# A helical minibinder on a BolA family regulator

The starting design was a 92-residue minibinder that laid its second and third helices against a BolA family transcriptional regulator from Gammaproteobacteria.

Target sequence: MVTKEQIKAWIENGLTGALVEVAGDDGAHFFAKVSFSGFNGKSRIQQHQMVYNVLGEKVGQEIHALSLSTHIA

Starting binder: MSEETRKGLERLVKIFKQVHKDLAEFAKRKGKERQKFTDLSVTGDIIADLKEALAAGDNEYIFRAGMNLMRIRTKQLKNDPEVKEIVDRNMQ

In silico complex, binder last:
Amino acid sequence: MVTKEQIKAWIENGLTGALVEVAGDDGAHFFAKVSFSGFNGKSRIQQHQMVYNVLGEKVGQEIHALSLSTHIA
Amino acid sequence: MSEETRKGLERLVKIFKQVHKDLAEFAKRKGKERQKFTDLSVTGDIIADLKEALAAGDNEYIFRAGMNLMRIRTKQLKNDPEVKEIVDRNMQ
Repeated sequence: MVTKEQIKAWIENGLTGALVEVAGDDGAHFFAKVSFSGFNGKSRIQQHQMVYNVLGEKVGQEIHALSLSTHIA
Repeated sequence: MSEETRKGLERLVKIFKQVHKDLAEFAKRKGKERQKFTDLSVTGDIIADLKEALAAGDNEYIFRAGMNLMRIRTKQLKNDPEVKEIVDRNMQ
């Protein structure tokens, strides 16, 4: 079962310098707030795609459900 | 984008607006607002993706990114049997 700490680590490892906060206490439903300077100049779609690309196939598998909030840092 | 693609995206917007509405009503009726909040948020993101893809017109990069996100988000929705039922009946 995946943890919010694992999700935070995966995103931070793939987006070097991002500040990631993950909430969720049921092992299945999570929220990630991702603040990253690399989002500058990118649309919401592009920002969310960058995060999901880091997570890859984990989304919808190990990570049952994940909602994102992305912010330019 | 082709007229056929534009009409398809417009239809999907209507479908996922109804999915969002049905899921919100279900969650309220069952007292599961907290448990369904993530999935409800994901339906909202699908709607936003589709609208952004429509607005992008011939920007192939944004269109492809939006379609990929929609695929990933829909996969997540189908992990919950109650949410999957709502999605599936609206996709008919």

Helix 2 ran across the target's strands, past Phe31 and Ser67, and reached its Arg44 with acidic side chains. Helix 3 followed the target's helix from Ile45 to Tyr52, then met the loop from Glu57 to His64. All structures and outcomes here were computed, and none was verified by measurement. Each mutant was made from, and compared with, the best design so far, the incumbent.

## The strands and the far end of helix 3

The double mutant T38A and R73K placed far below the incumbent in predicted binding. On helix 2, Thr38 had nestled among the target's His29, Phe31, Ala65 and Leu66, whereas alanine reached only His29. On helix 3, Arg73 had hydrogen-bonded to the target's His48 and Tyr52; lysine lost those bonds but remained near the like charge of target Arg44. Either edit could have been responsible.

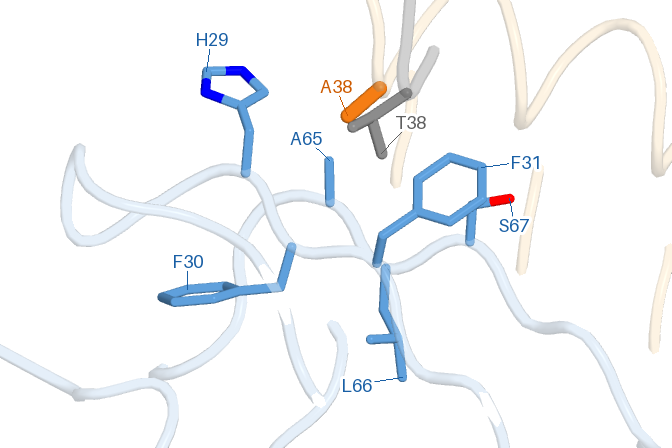
T38A, with the old side chain in gray, the new one in orange, and target residues including His29, Phe31, Ala65 and Leu66 in blue. Throughout, dashed lines are the polar contacts of just the one model drawn; some don't hold up in repeat predictions, and the text doesn't count them.

With N79T, predicted affinity decreased. Asn79, on helix 3, had hydrogen-bonded to the backbone of the target's Gly60 and His64. Threonine rested on Gly60 and bonded to His64 but gave up the backbone bonds, apparently a poor exchange in this setting.

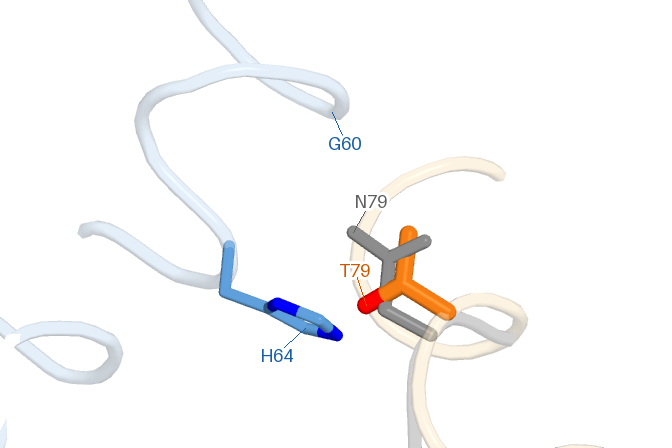
N79T beside target Gly60 and His64.

R73P made modelled binding deteriorate sharply. The mutant could not be placed reliably on the target. Proline cannot reproduce arginine's hydrogen bonds to target His48 and Tyr52, and, lacking a backbone NH, it probably disturbed helix 3 as well.

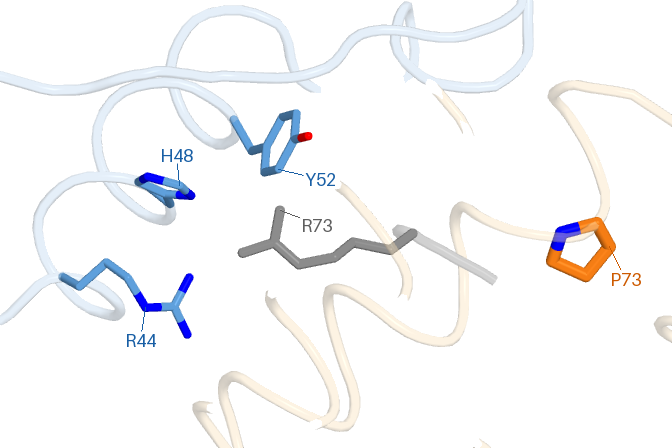
R73P, overlaid on the incumbent's pose, with target Arg44, His48 and Tyr52.

The Q76Y mutant was judged a far worse binder in the prediction. Gln76, on helix 3, had lain against the target's Val59 and Ala65 while hydrogen-bonding to the backbone of its Leu66. Tyrosine gave no trustworthy complex, perhaps because a rigid ring could neither fit that space nor replace the amide's bond.

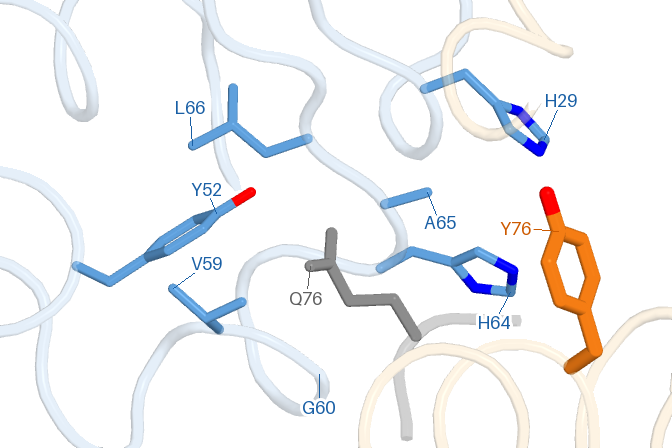
Q76Y, superposed on the incumbent's pose, among target Tyr52, Val59, Ala65 and Leu66.

F37A probably made a better binder, by the model's estimate, and the mutant became the incumbent. Phe37, on helix 2, had leaned on the target's Phe31, which alanine only grazed. Elsewhere, binder Glu52 gained packing against target Arg44, and binder Ile72 lost touch with target Val59. The contacts do not readily explain the gain, though removing the ring may have let the helix settle more comfortably.

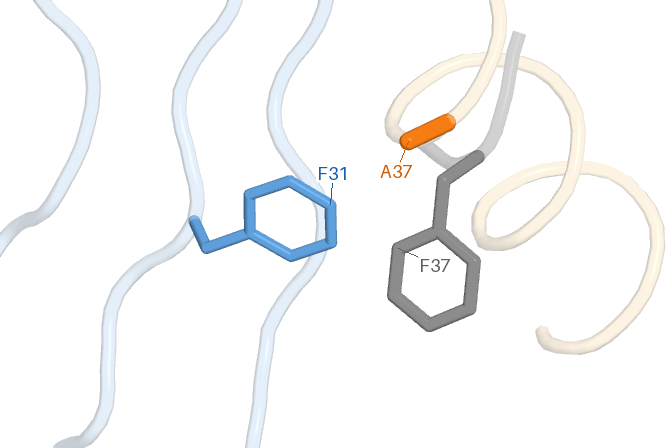
F37A opposite target Phe31.

## Helix 3 along the target's loop and helix

On the F37A background, the modelled complex suggested that N79T loosened binding greatly. Asparagine's bonds to the backbone of target Gly60 and His64 vanished, and threonine hardly reached either residue. The binder's Thr38 and Ser41 also lost packing on the target's strands, so the disturbance seems to have spread to helix 2.

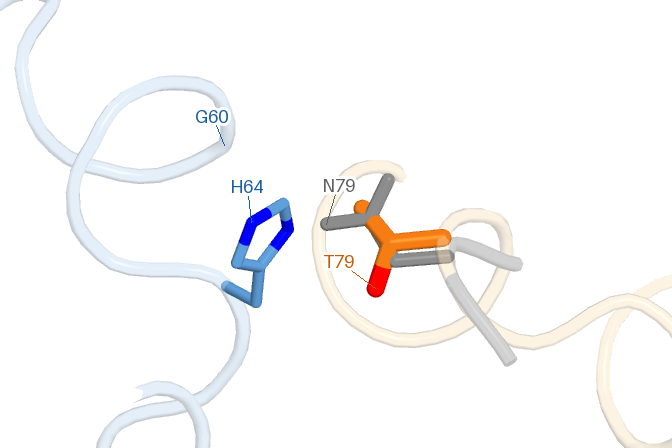
N79T with the target's Gly60 and His64.

Q76R ranked far beneath the incumbent in computed binding. No dependable pose emerged. Arginine is longer than glutamine, charged, and unable to accept a hydrogen bond with its side chain, so it may have been a poor match for the niche beside the backbone of target Leu66.

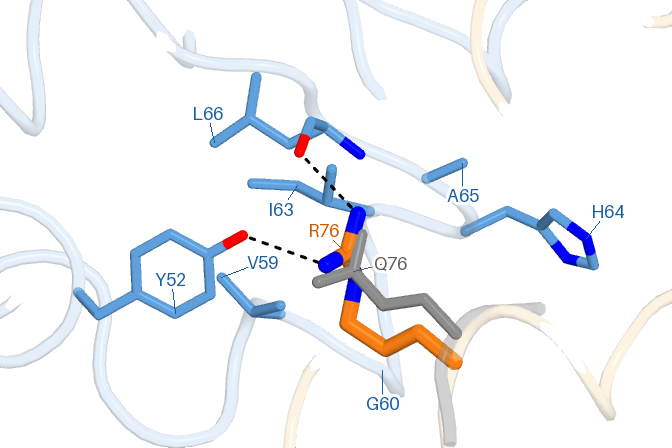
Q76R among target Tyr52, Val59, His64, Ala65 and Leu66.

As a result of G66S and Q76H together, expected affinity fell steeply. Serine added packing on target Ile45, which the glycine in helix 3 had scarcely touched. Histidine lay against target Val59 and Gly60 but lacked glutamine's bond to the Leu66 backbone, and binder Asn79 lost its bond to Gly60. A new salt bridge from binder Arg34 to target Asp25 did not compensate. The lost backbone bonds are a plausible cause, although the serine's effect was not isolated.

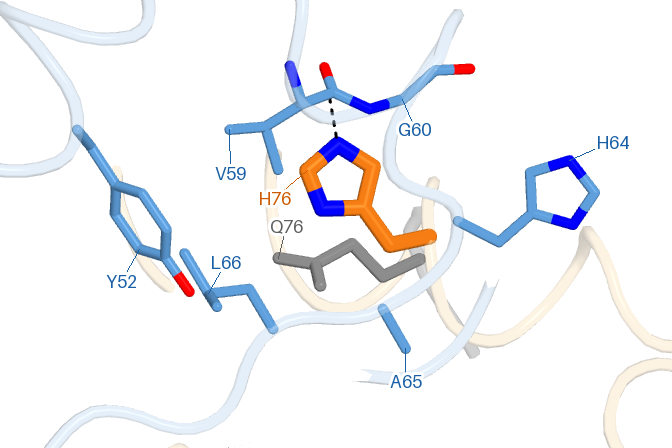
Q76H with target Val59, Gly60, Ala65 and Leu66.

With Y61R and R73D, both on helix 3, predicted binding deteriorated badly. The binder's position became uncertain. Tyr61 had rested on target Gln46, and Arg73 had bonded to target His48 and Tyr52. Aspartate might seem a good neighbour for the target's Arg44, but it was probably too short to keep those bonds. The loss of the tyrosine may also have contributed.

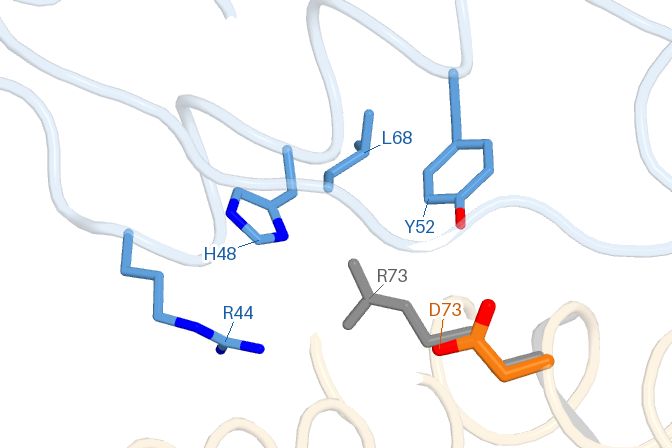
R73D, laid onto the incumbent's pose, near target Arg44, His48, Tyr52 and Leu68.

The L69F mutant was computed to bind far worse than the incumbent. Leu69, in the middle of helix 3, had sat against the target's Ile45, His48 and Tyr52. Phenylalanine kept these neighbours and added Gln49, yet binder Asn79 lost its bond to the backbone of target Gly60. The larger ring may have propped the helix out of position.

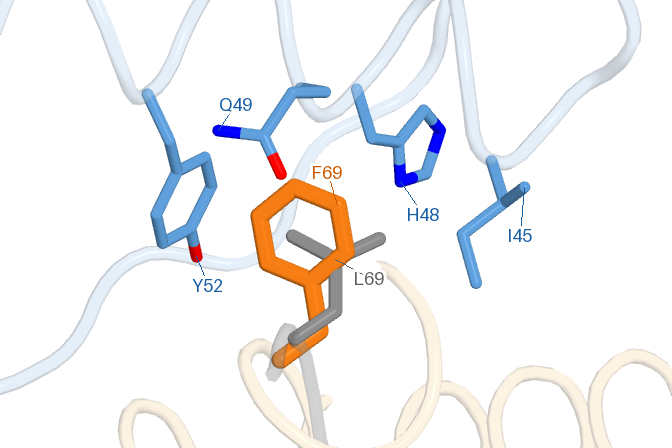
L69F against target Ile45, His48, Gln49 and Tyr52.

## The acidic face of helix 2 and the target's loop

D45E was predicted to give a far better binder and was carried forward with F37A. Asp45, on helix 2, had hydrogen-bonded to target Ser67 and made a backbone-mediated bond with target Arg44. Glutamate gave up the latter, but kept the Ser67 bond, packed against that residue and bonded to the backbone of target Leu68. Its extra methylene probably supplied the reach needed to engage the strand.

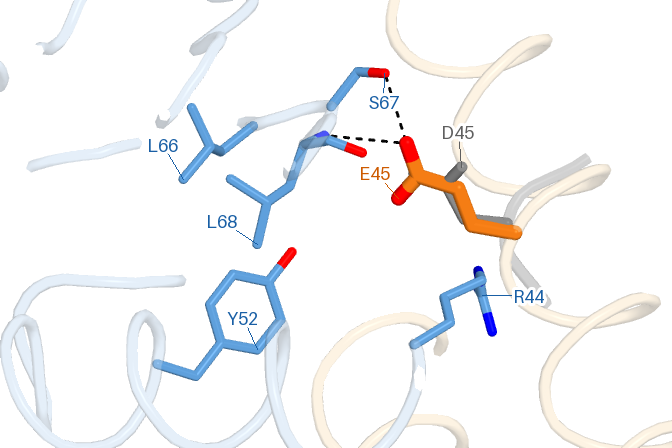
D45E with target Arg44, Ser67 and Leu68.

Modelling suggested that E52Q with Q76K loosened binding severely. The pair yielded no credible arrangement on the target. Glu52, on helix 2, had formed a salt bridge with target Arg44, which neutral glutamine cannot do, while lysine removed the amide that had bonded to the backbone of target Leu66. Either loss might have sufficed.

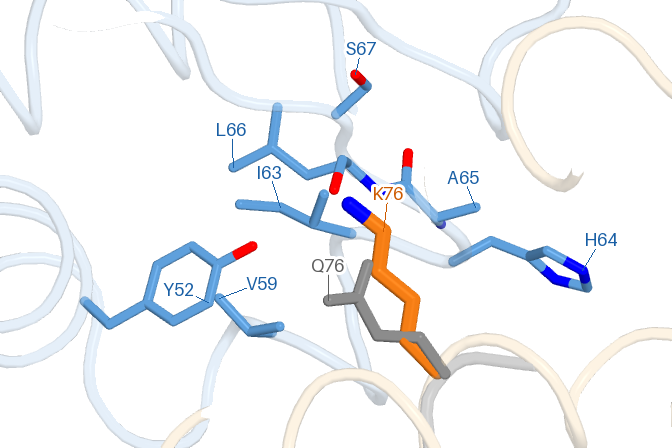
Q76K, overlaid on the incumbent's pose, with target Val59, Ala65 and Leu66.

N79T, now on the background carrying D45E, came out about level with the incumbent in predicted binding and was not kept. Threonine packed against target Gly60 and His64 without asparagine's backbone bonds. New contacts along helix 3 may have offset that loss: Leu69 met target Gln49, Arg73 bonded to target Tyr52, and Lys75 touched target Gly60.

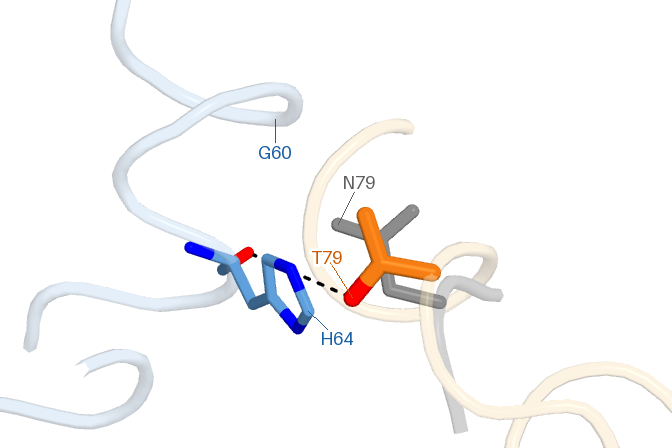
N79T next to Gly60 and His64 of the target.

## Around the target's Ile45

With A65L, computed affinity dropped a long way. The binder's Ala65, on helix 3, had only brushed target Ile45 and Gln49, and the leucine mutant found no convincing pose. That light contact probably did not signal a cavity big enough for leucine.

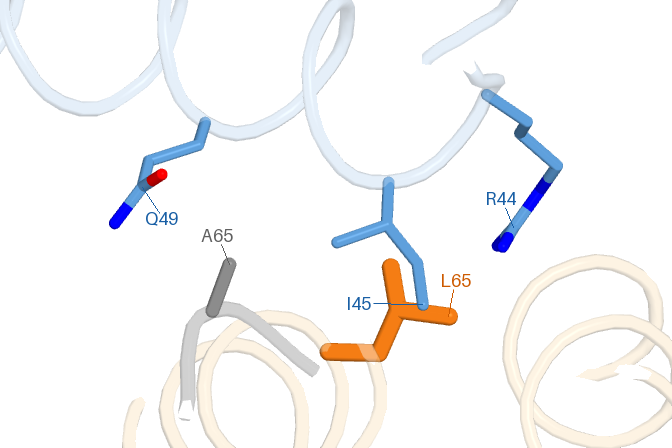
A65L, superposed on the incumbent's pose, facing target Arg44, Ile45 and Gln49.

D39L and E52M, both on helix 2, made predicted binding much worse. The model could not settle on a complex. Asp39 had been at the margin of target His29 and Ala65, whereas Glu52 had packed on target Arg44 and Ile45 and paired with the arginine's charge. Losing that salt bridge is a reasonable explanation, but Glu52 was never edited alone.

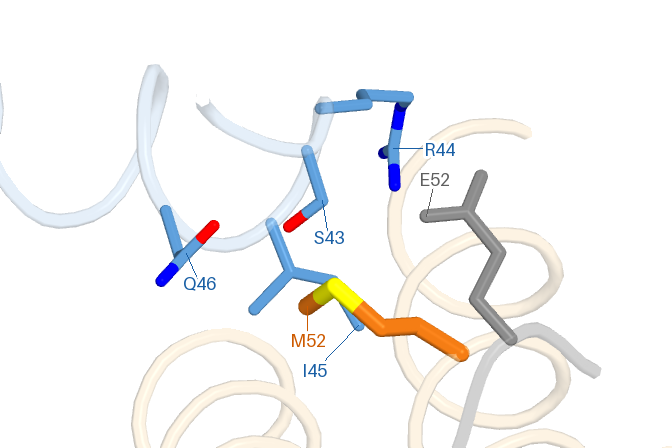
E52M, laid onto the incumbent's pose, with target Ser43, Arg44, Ile45 and Gln46.

The mutant combining A53V and N79T was predicted to bind better and became the incumbent. Val53, on helix 2, only skimmed target Ile45, as alanine had. Thr79 packed against target Gly60 and His64 and retained the bond to the His64 backbone, though not to Gly60. Elsewhere, binder Asp49 gained contact with target Ile45, Leu69 with target Gln49, and Arg73 a hydrogen bond to target Tyr52. Since N79T alone had been neutral on this background, valine probably helped, by itself or together with threonine, although its own contacts do not show how.

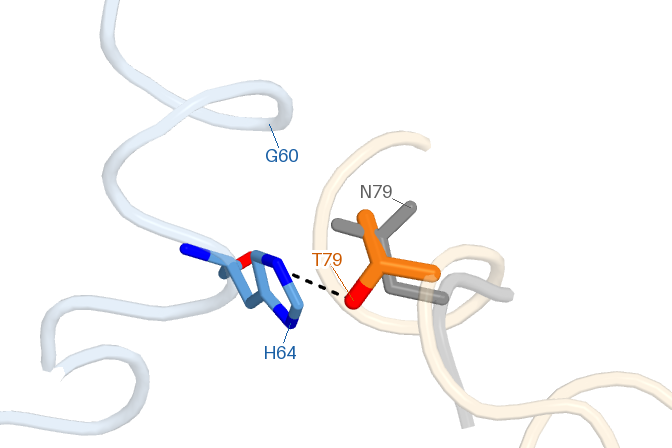
N79T alongside target Gly60 and His64.

## The whole interface

That mutant was the best design overall. It carried F37A, D45E, A53V and N79T, had a confidently modelled interface, and was predicted to bind far better than the start.

Final binder: MSEETRKGLERLVKIFKQVHKDLAEFAKRKGKERQKATDLSVTGEIIADLKEVLAAGDNEYIFRAGMNLMRIRTKQLKTDPEVKEIVDRNMQ

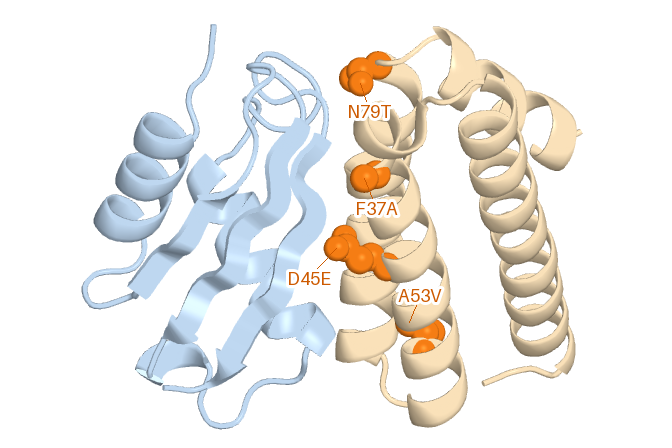
The final complex, with the target in pale blue, the binder in pale orange, and side chains that differ from the start as orange spheres.

On helix 2, the predictions favored glutamate at binder position 45, long enough to reach the backbone of target Leu68, and alanine over phenylalanine at 37. They also supported keeping Thr38 against the strands and Glu52 beside target Arg44, though that evidence came only from paired edits.

On helix 3, they favored leucine at 69 against the target's helix, arginine at 73 for hydrogen bonds to target His48 and Tyr52, and glutamine at 76 for the backbone of target Leu66. Every mutant that replaced Arg73 or Gln76 fared far worse. Position 79 suited a small polar side chain able to bond to the target's loop, with threonine preferred only once Glu45 and Val53 were present.

The predictions argued against extra bulk at binder positions 65 and 69, proline at 73, and aromatic or positively charged residues at 76. Overall, they favored polar side chains of the right length to meet the target's backbone, supported by hydrophobic residues of modest size.